The target is a Sel1 repeat family protein from Betaproteobacteria.

Target sequence: MKPRTVFLALAVFASSVVQAAPDDTSCTPEAVAALDARASQGDFRAQFWRGTQLKMGECGAKDIERANSLFRQSAAQAFPPAVHVLGVILRRDGKDGEAIKYFEQSAQLGYQAGFADLGFTYGL

Starting binder sequence: SRRRREEAEELVKEAKELLAKLQKGEVTEENKKAVVKLYKRARKFYKKLFESEEPPTDDEKEAFFEFELIMDFIFAKLLDDGFDFQGFFKLQ

A model of the two together, with the target as the first chain:
């Protein structure tokens, strides 16, 4: 279940030694701009957290298309929650075949977040 | 179904409240236990809902989608703080 963060696993498995990456959840304009800049530079955690802000409308207006693009960029770097999020989005959009691939990938990365198995009847 | 819709909405509400606490840095043992409890409650509820002969309504599907996303955000935050994901799922 501890997949990409297993490969970032140094932070996870050695969490008492290495502080978790700064979680820029502050909504000051400076913090949001810094998170956005890190995401643009390819930081997969920043991509995920910025995507979360944009998806939820936190620290500003919702921007679903940009959120999904950031989740895709983070997932392309095998960040397991991002991989799973793509599966969830695709299933909601009726693209079950594609969604299953991402759910399988997240499980292979050790992220077996627990509702993919229940969604087979969803939307059918 | 009104009962199902209300529970589905309550699960989303509770997930949002937990996410907000975790985003503020309140990654306490109490809040981690609340995540586990919420996860288990939700699994029971949605298993029953999707096994029901009454198909999910559009509102129930949307609540499930939103709940799934929020739980992914919660688990991502916990992973950042060293949450033992393998231990958690073994206790399922």
């Amino acid at each position: 279940m501890k997949p990409r963060t297993v490969f970032l696993a140094l932070a996870v498995f050695a969490s008492s030694v290495v502080q978790a990456a700064p979680d820029d959840t502050s909504c000051t304009p400076e913090a949001v701009a810094a998170l956005d800049a890190r995401a643009s530079q390819g930081d997969f955690r920043a991509q995920f957290w910025r995507g979360t802000q944009l998806k939820m409308g936190e620290c500003g207006a919702k921007d679903i298309e940009r959120a999904n693009s950031l989740f895709r960029q983070s997932a392309a770097q095998a960040f397991p929650p991002a991989v799973h999020v793509l599966g969830v989005i695709l299933r909601r959009d009726g693209k079950d075949g594609e969604a299953i691939k991402y759910f399988e990938q997240s499980a292979q990365l050790g992220y077996q977040a627990g509702f993919a198995d229940l969604g087979f009847t969803y939307g059918l | 179904s009104r009962r199902r819709r209300e529970e589905a909405e309550e699960l989303v509400k509770e997930a949002k409240e937990l996410l907000a606490k975790l985003q503020k840095g309140e990654v306490t043992e109490e809040n981690k236990k609340a995540v586990v409890k919420l996860y288990k409650r939700a699994r029971k509820f949605y298993k029953k809902l999707f096994e029901s002969e009454e198909p999910p309504t559009d509102d129930e599907k949307e609540a499930f989608f939103e709940f799934e996303l929020i739980m992914d955000f919660i688990f991502a935050k916990l992973l950042d703080d060293g949450f033992d994901f393998q231990g958690f799922f073994k206790l399922q």

All structures and binding effects here are model predictions, not experimental findings.

## Mutant 1

Problem: What does F64I/M71F/D72A do to the starting binder?

Solution: It is predicted to weaken binding greatly. Binder D72, on helix 3, hydrogen bonds to target H84 and Y111, whereas alanine keeps only a backbone bond to Y111. The pose shifts, with binder F71 settling against target F115 as I64 leaves it. The starting binder remains the working design.

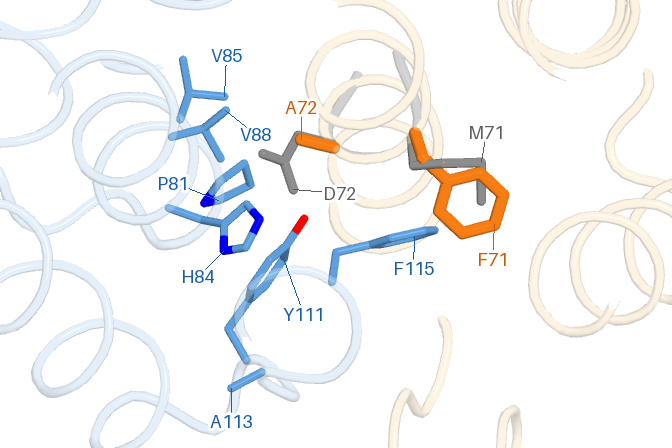
D72A and M71F near target H84, Y111 and F115, with old side chains gray, new ones orange and target residues blue. Throughout, dashed lines are the polar contacts of just the one model drawn; some don't hold up in repeat predictions, and the text doesn't count them.

## Mutant 2

Problem: How does F50A/F73Q/Q86R compare?

Solution: Binding is predicted to strengthen. Binder Q73 lies against target F48, W49 and T52, where glutamine can offer a flat amide to the rings. On helix 4, R86 gains a hydrogen bond to the target's L109 backbone. The pose shifts, bringing helix 2 residues A50 and Y46 onto target F120. No single mutation can take the credit, and all three enter the working design.

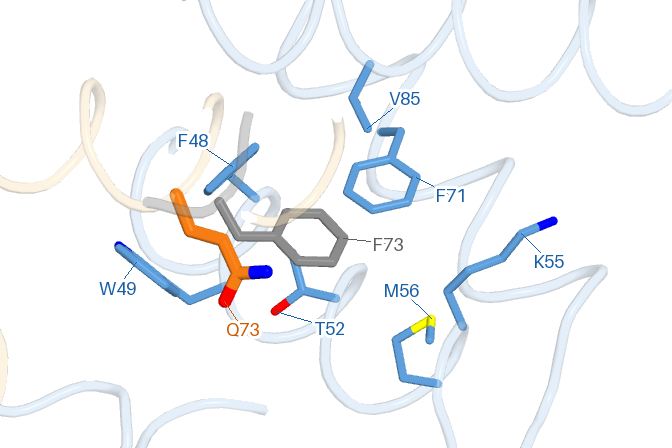
F73Q beside target F48, W49, T52 and M56.

## Mutant 3

Problem: What follows from F65Q/D72N on helix 3?

Solution: The pair is predicted to be strongly deleterious. Binder Q65 retains target R92 but gives up K55, V88 and I89. N72 still bonds to target Y111 but loses H84, suggesting that a neutral amide substitutes poorly for the carboxylate. The working design stands.

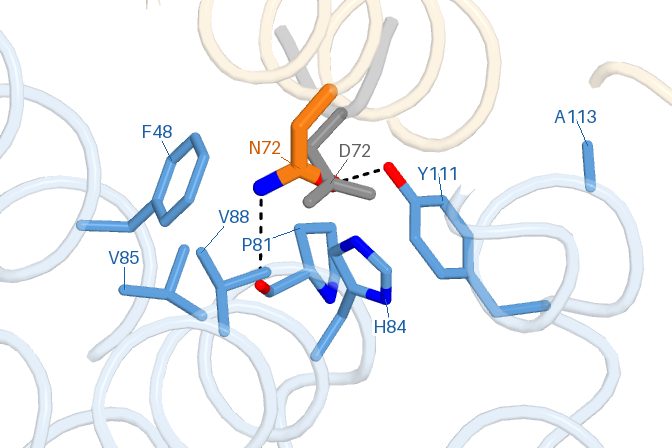
D72N among target P81, H84 and Y111.

## Mutant 4

Problem: How does the binder fare with R43K/D72A/F85P?

Solution: It is predicted to bind more weakly, so the mutant is dropped. On helix 2, K43 lacks arginine's salt bridge to target D117, and A72 loses the bonds to target H84 and Y111. Proline, which tends to disrupt helices, leaves the target patch of P80, G110 and Y111 that binder F85 covered.

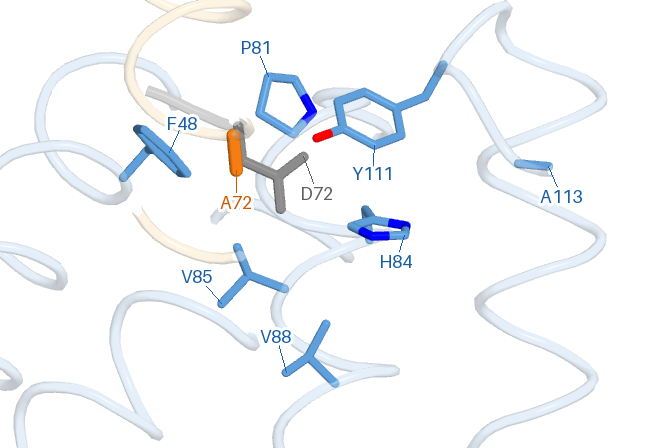
D72A near target F48, H84 and Y111.

## Mutant 5

Problem: What is the effect of R43K/F89M?

Solution: These mutations are predicted to weaken binding and are not kept. Neither new side chain holds a steady contact. Binder R43 had reached target F115, D117 and L118, while F89 on helix 4 lay across target Y111, Q112 and A113. A flat ring may fit that loop better than flexible methionine.

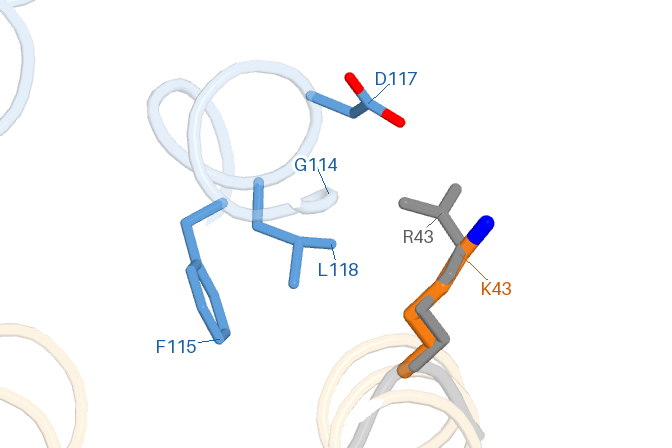
R43K near target F115, D117 and L118.

## Mutant 6

Problem: Does R43Y/D72T/D80Q change the picture?

Solution: A large loss of binding is predicted, and the working design stays. Each mutation removes a charge. Binder Y43 and Q80 forfeit salt bridges to target D117 and R45, and T72 no longer bonds to target H84 or Y111. New contacts, including a hydrogen bond from Q80 to target W49, apparently cannot compensate.

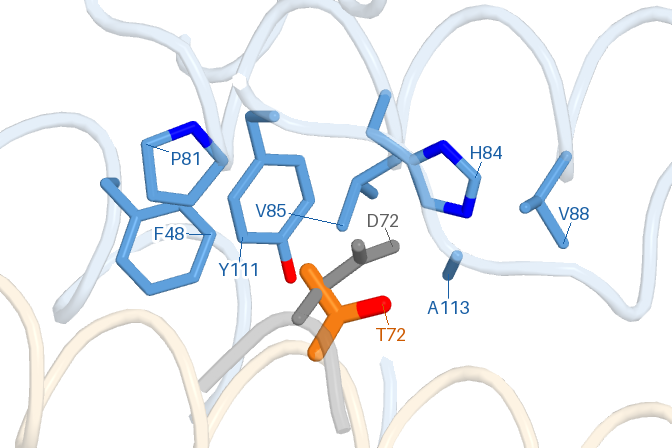
D72T among target F48, P81, H84 and V85.

## Mutant 7

Problem: What happens with R43K/K47E/D72E?

Solution: The combination is predicted to be highly deleterious and is discarded. Binder E72 preserves the bonds to target H84 and Y111 and touches more of the pocket, but the pose shifts, perhaps to accommodate its length. Meanwhile, K43 loses target D117 and E47 makes no lasting contact, so the cause cannot be isolated.

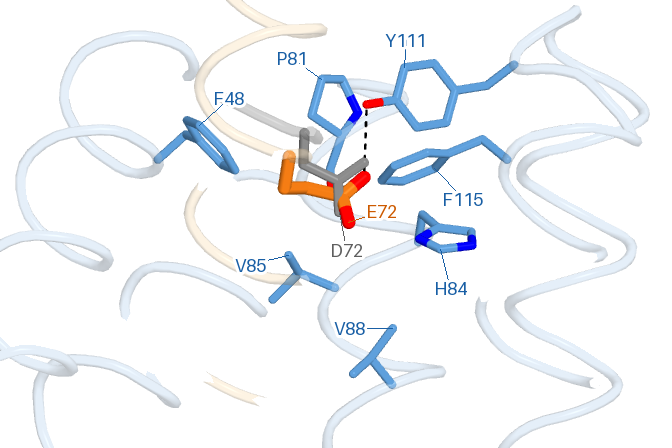
D72E near target H84, Y111 and F115.

## Mutant 8

Problem: How does F65I/Q73F/F75M compare with the working design?

Solution: It is predicted to weaken binding and is set aside. Restoring binder F73 reaches the same target residues as glutamine. The losses lie elsewhere on helix 3: I65 keeps only target R92, and M75 keeps target Y111 but not A113.

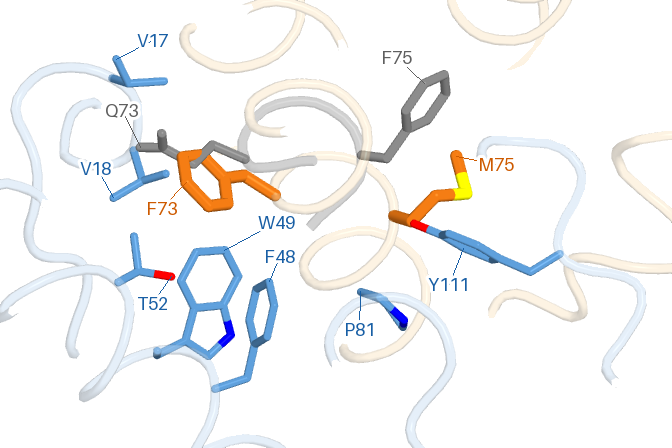
Q73F and F75M beside target F48, W49 and Y111.

## Mutant 9

Problem: What does E62V/E68D/D72K do?

Solution: Binding is predicted to weaken sharply, and the mutant is dropped. No reliable pose emerges, so only the old contacts offer clues. Binder E62 and E68 formed salt bridges with target R92 and R91. Removing one acid, shortening another and reversing the charge at 72 plausibly spoils the match to this basic surface.

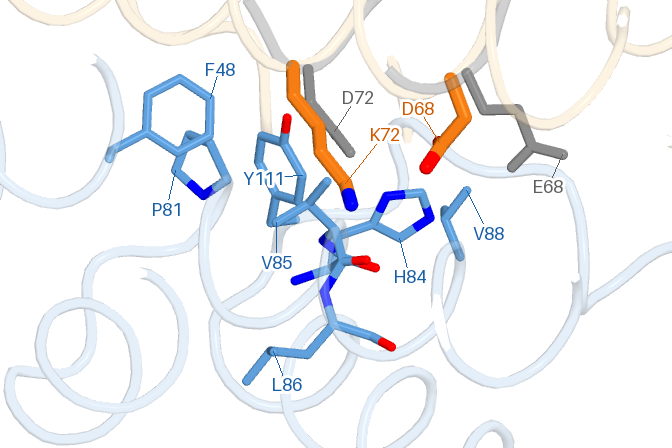
D72K and E68D near target H84, V88 and Y111, with the mutant overlaid on the working design's pose.

## Mutant 10

Problem: And D72K/R86F/F89Y?

Solution: This too is predicted to be strongly deleterious, leaving the working design unchanged. The model cannot place the binder confidently. Lysine cannot accept hydrogen bonds as binder D72 does, and phenylalanine cannot donate one to the target's L109 backbone as R86 does. The role of F89Y is unclear.

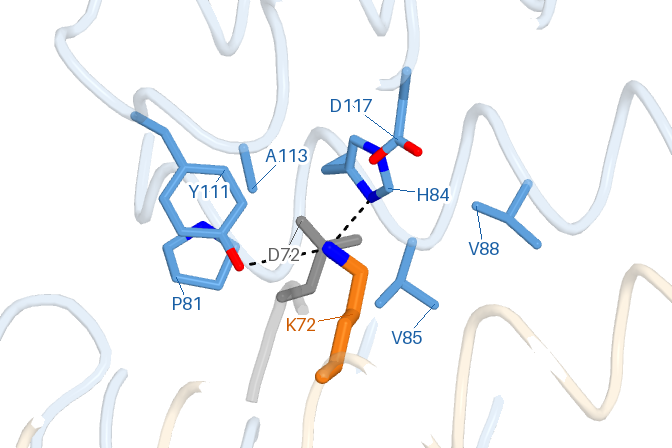
D72K near target H84, Y111 and D117.

## Mutant 11

Problem: What comes of F65M/L69K?

Solution: The pair is predicted to weaken binding severely and is not retained. Again the pose is uncertain. Binder L69 rested on target M56, and F65 on K55, V88, I89 and R92. A lysine at 69 may be unwelcome on a greasy patch flanked by positive charge.

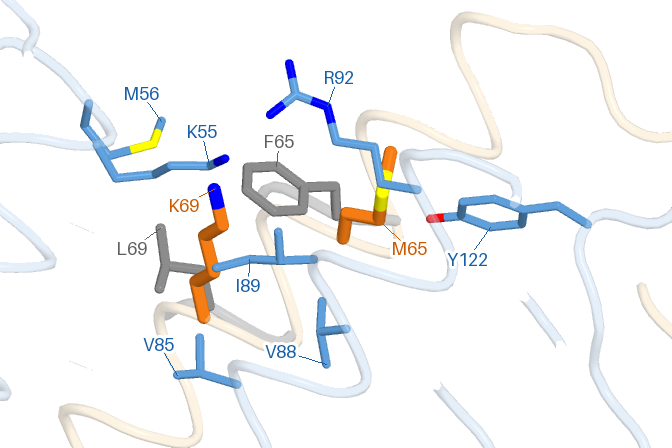
F65M and L69K near target K55, M56 and R92, with the mutant overlaid on the working design's pose.

## Mutant 12

Problem: How do the smaller side chains of L49A/F75L fare?

Solution: They are predicted to be deleterious, so the working design holds. Binder A49 no longer reaches target F120, while L75 trades target A113 for P81 and F115. As the pose shifts, binder A42 and R43 come off target F115, suggesting a looser helix 2.

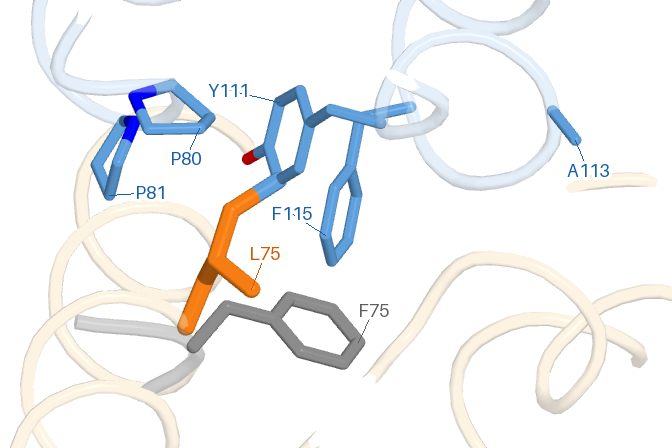
F75L among target P81, Y111, A113 and F115.

## Mutant 13

Problem: What is the result of R43I/D72W?

Solution: Much weaker binding is predicted, and neither mutation is kept. No dependable pose is found. Isoleucine cannot form the binder's salt bridge to target D117, and tryptophan is probably too bulky for the site between target H84 and Y111.

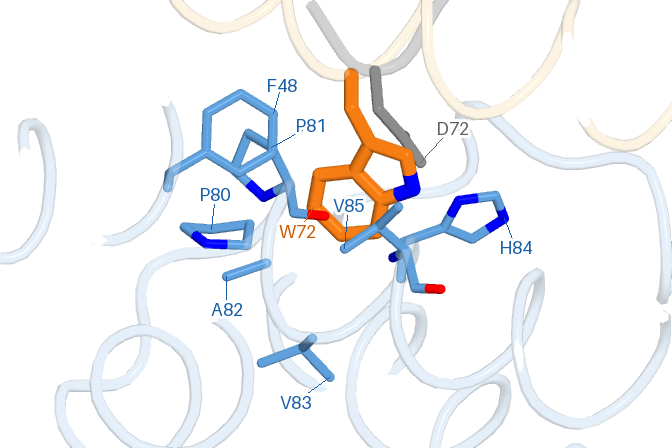
D72W near target F48, P81 and H84, with the mutant overlaid on the working design's pose.

## Mutant 14

Problem: What does Q23K/F65D bring?

Solution: It is predicted to be beneficial and becomes the working design. Binder D65 replaces hydrophobic packing with salt bridges to target R91 and R92 and a hydrogen bond to Y122, while still touching V88. The glutamine, isoleucine and methionine tried here lacked that complementary charge. On helix 1, K23 adds a salt bridge to target E58, so either mutation or both may be responsible.

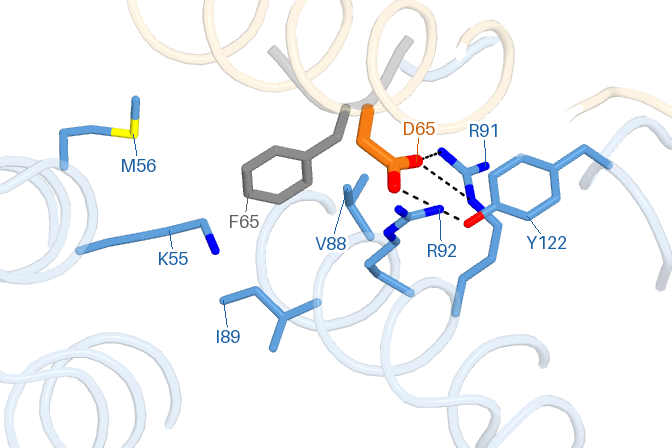
F65D beside target V88, R91, R92 and Y122.

## Mutant 15

Problem: How does the updated binder respond to R43K/F64I?

Solution: The change is predicted to be neutral and is not adopted. Binder K43 loses target D117 and F115, and I64 only grazes target Y122. The contacts do not explain this tolerance, but it cautions against blaming R43K alone for earlier losses.

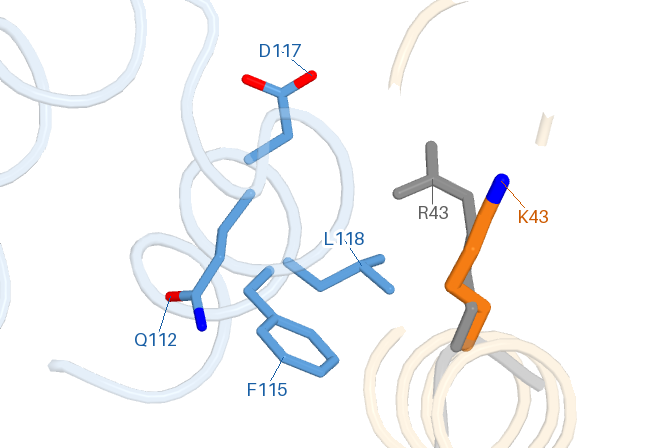
R43K near target F115, D117 and L118.

## Mutant 16

Problem: What about Q73D/F89K?

Solution: These mutations are predicted to weaken binding and are left behind. Binder D73 retains target W49 but loses F48 and T52, while K89 leaves the target's Y111 loop. Both put charge against largely uncharged surfaces, probably a poor trade.

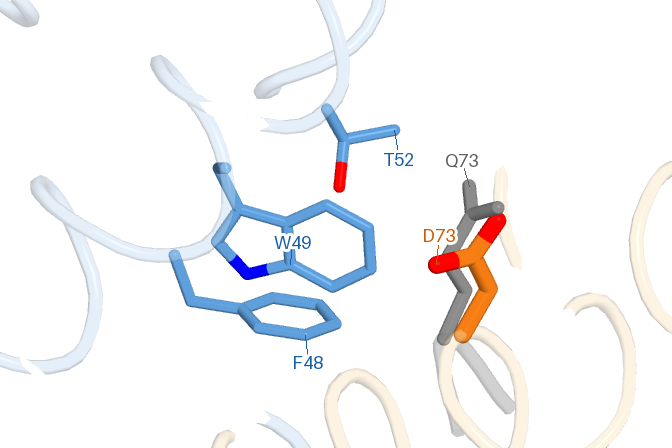
Q73D beside target F48, W49 and T52.

## Mutant 17

Problem: Where does Y39Q/D72A/F89M lead?

Solution: Weaker binding is predicted, so the working design stays. On helix 2, Q39 keeps its packing but loses tyrosine's hydrogen bond to the target's Q112 backbone. Binder A72 gives up the bond to target H84, and M89 again finds no stable partner.

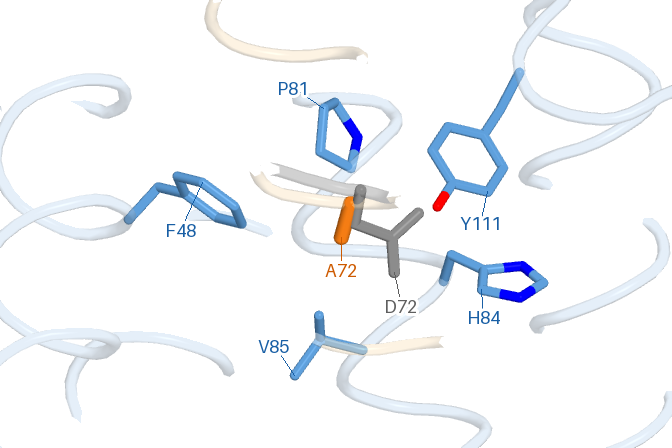
D72A among target F48, P81, H84 and Y111.

## Mutant 18

Problem: What effect does F75I/K77N have?

Solution: It is predicted to be deleterious and is not carried forward. Binder N77 touches target W49 as lysine did, but I75 keeps only target Y111. Like methionine and leucine, isoleucine misses target A113, hinting that the ring's reach matters.

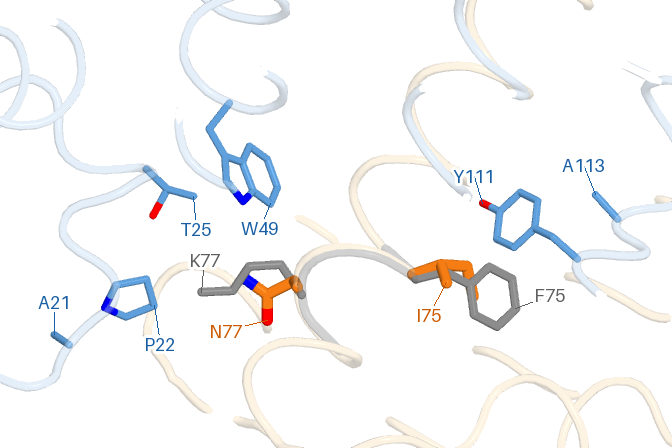
F75I and K77N near target W49, Y111 and A113.

## Mutant 19

Problem: How does Y46M/A50M on helix 2 compare?

Solution: Binding is predicted to stay about the same, and the working design is retained. Binder M46 keeps target F115 and F120 and adds L118, while M50 covers target G119 and F120. Binder L49 loses target F120, however, so packing seems redistributed rather than improved.

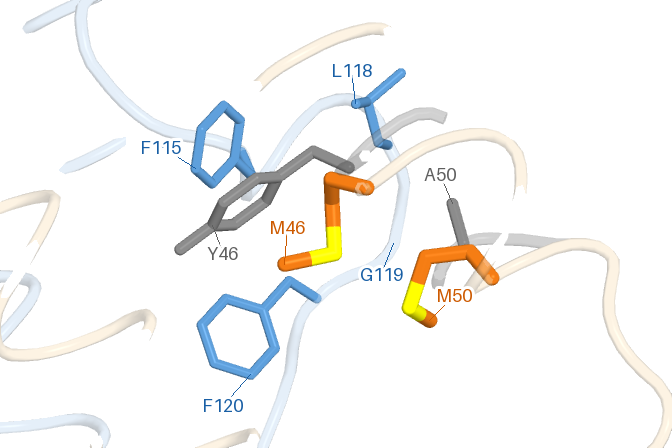
Y46M and A50M beside target F115, L118, G119 and F120.

## What the predictions favor

The best design is mutant 14, carrying Q23K/F50A/F65D/F73Q/Q86R. It has a confidently modelled interface and is predicted to bind more strongly than the starting binder.

Final binder sequence: SRRRREEAEELVKEAKELLAKLKKGEVTEENKKAVVKLYKRARKFYKKLAESEEPPTDDEKEAFDEFELIMDQIFAKLLDDGFDFRGFFKLQ

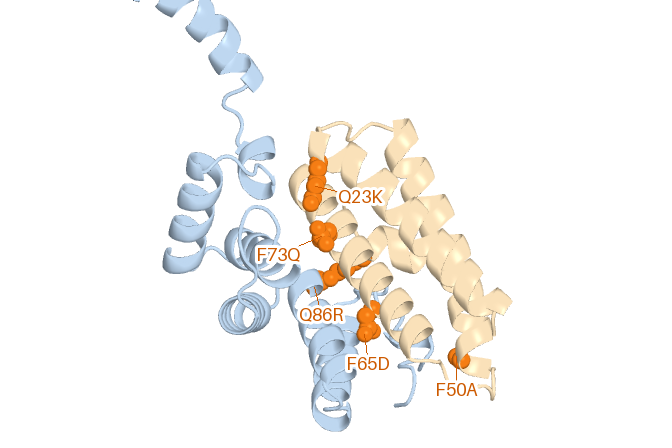
The final complex, with the target pale blue, the binder pale orange and side chains that differ from the start as orange spheres.

The predictions favor acidic side chains along binder helix 3: D72 at target H84 and Y111, D65 and E68 at target R91 and R92, and D80 at target R45. Every mutant replacing D72 is predicted to bind more weakly, though each carries other mutations. Binder K23 complements target E58, while R43 pairs with target D117 but appears less essential.

Around these charges, the models favor phenylalanines at binder 75, 85 and 89 over the target's Y111 loop, Y39 bonding to the target's Q112 backbone, and uncharged Q73 against target F48 and W49. Hydrophobic side chains suit binder 46, 49 and 69, with room for methionine at 46. The predictions argue against bulk or positive charge at binder 72, lysine at 69, charge at 73 or 89, and removing the rings that cover the target's loop.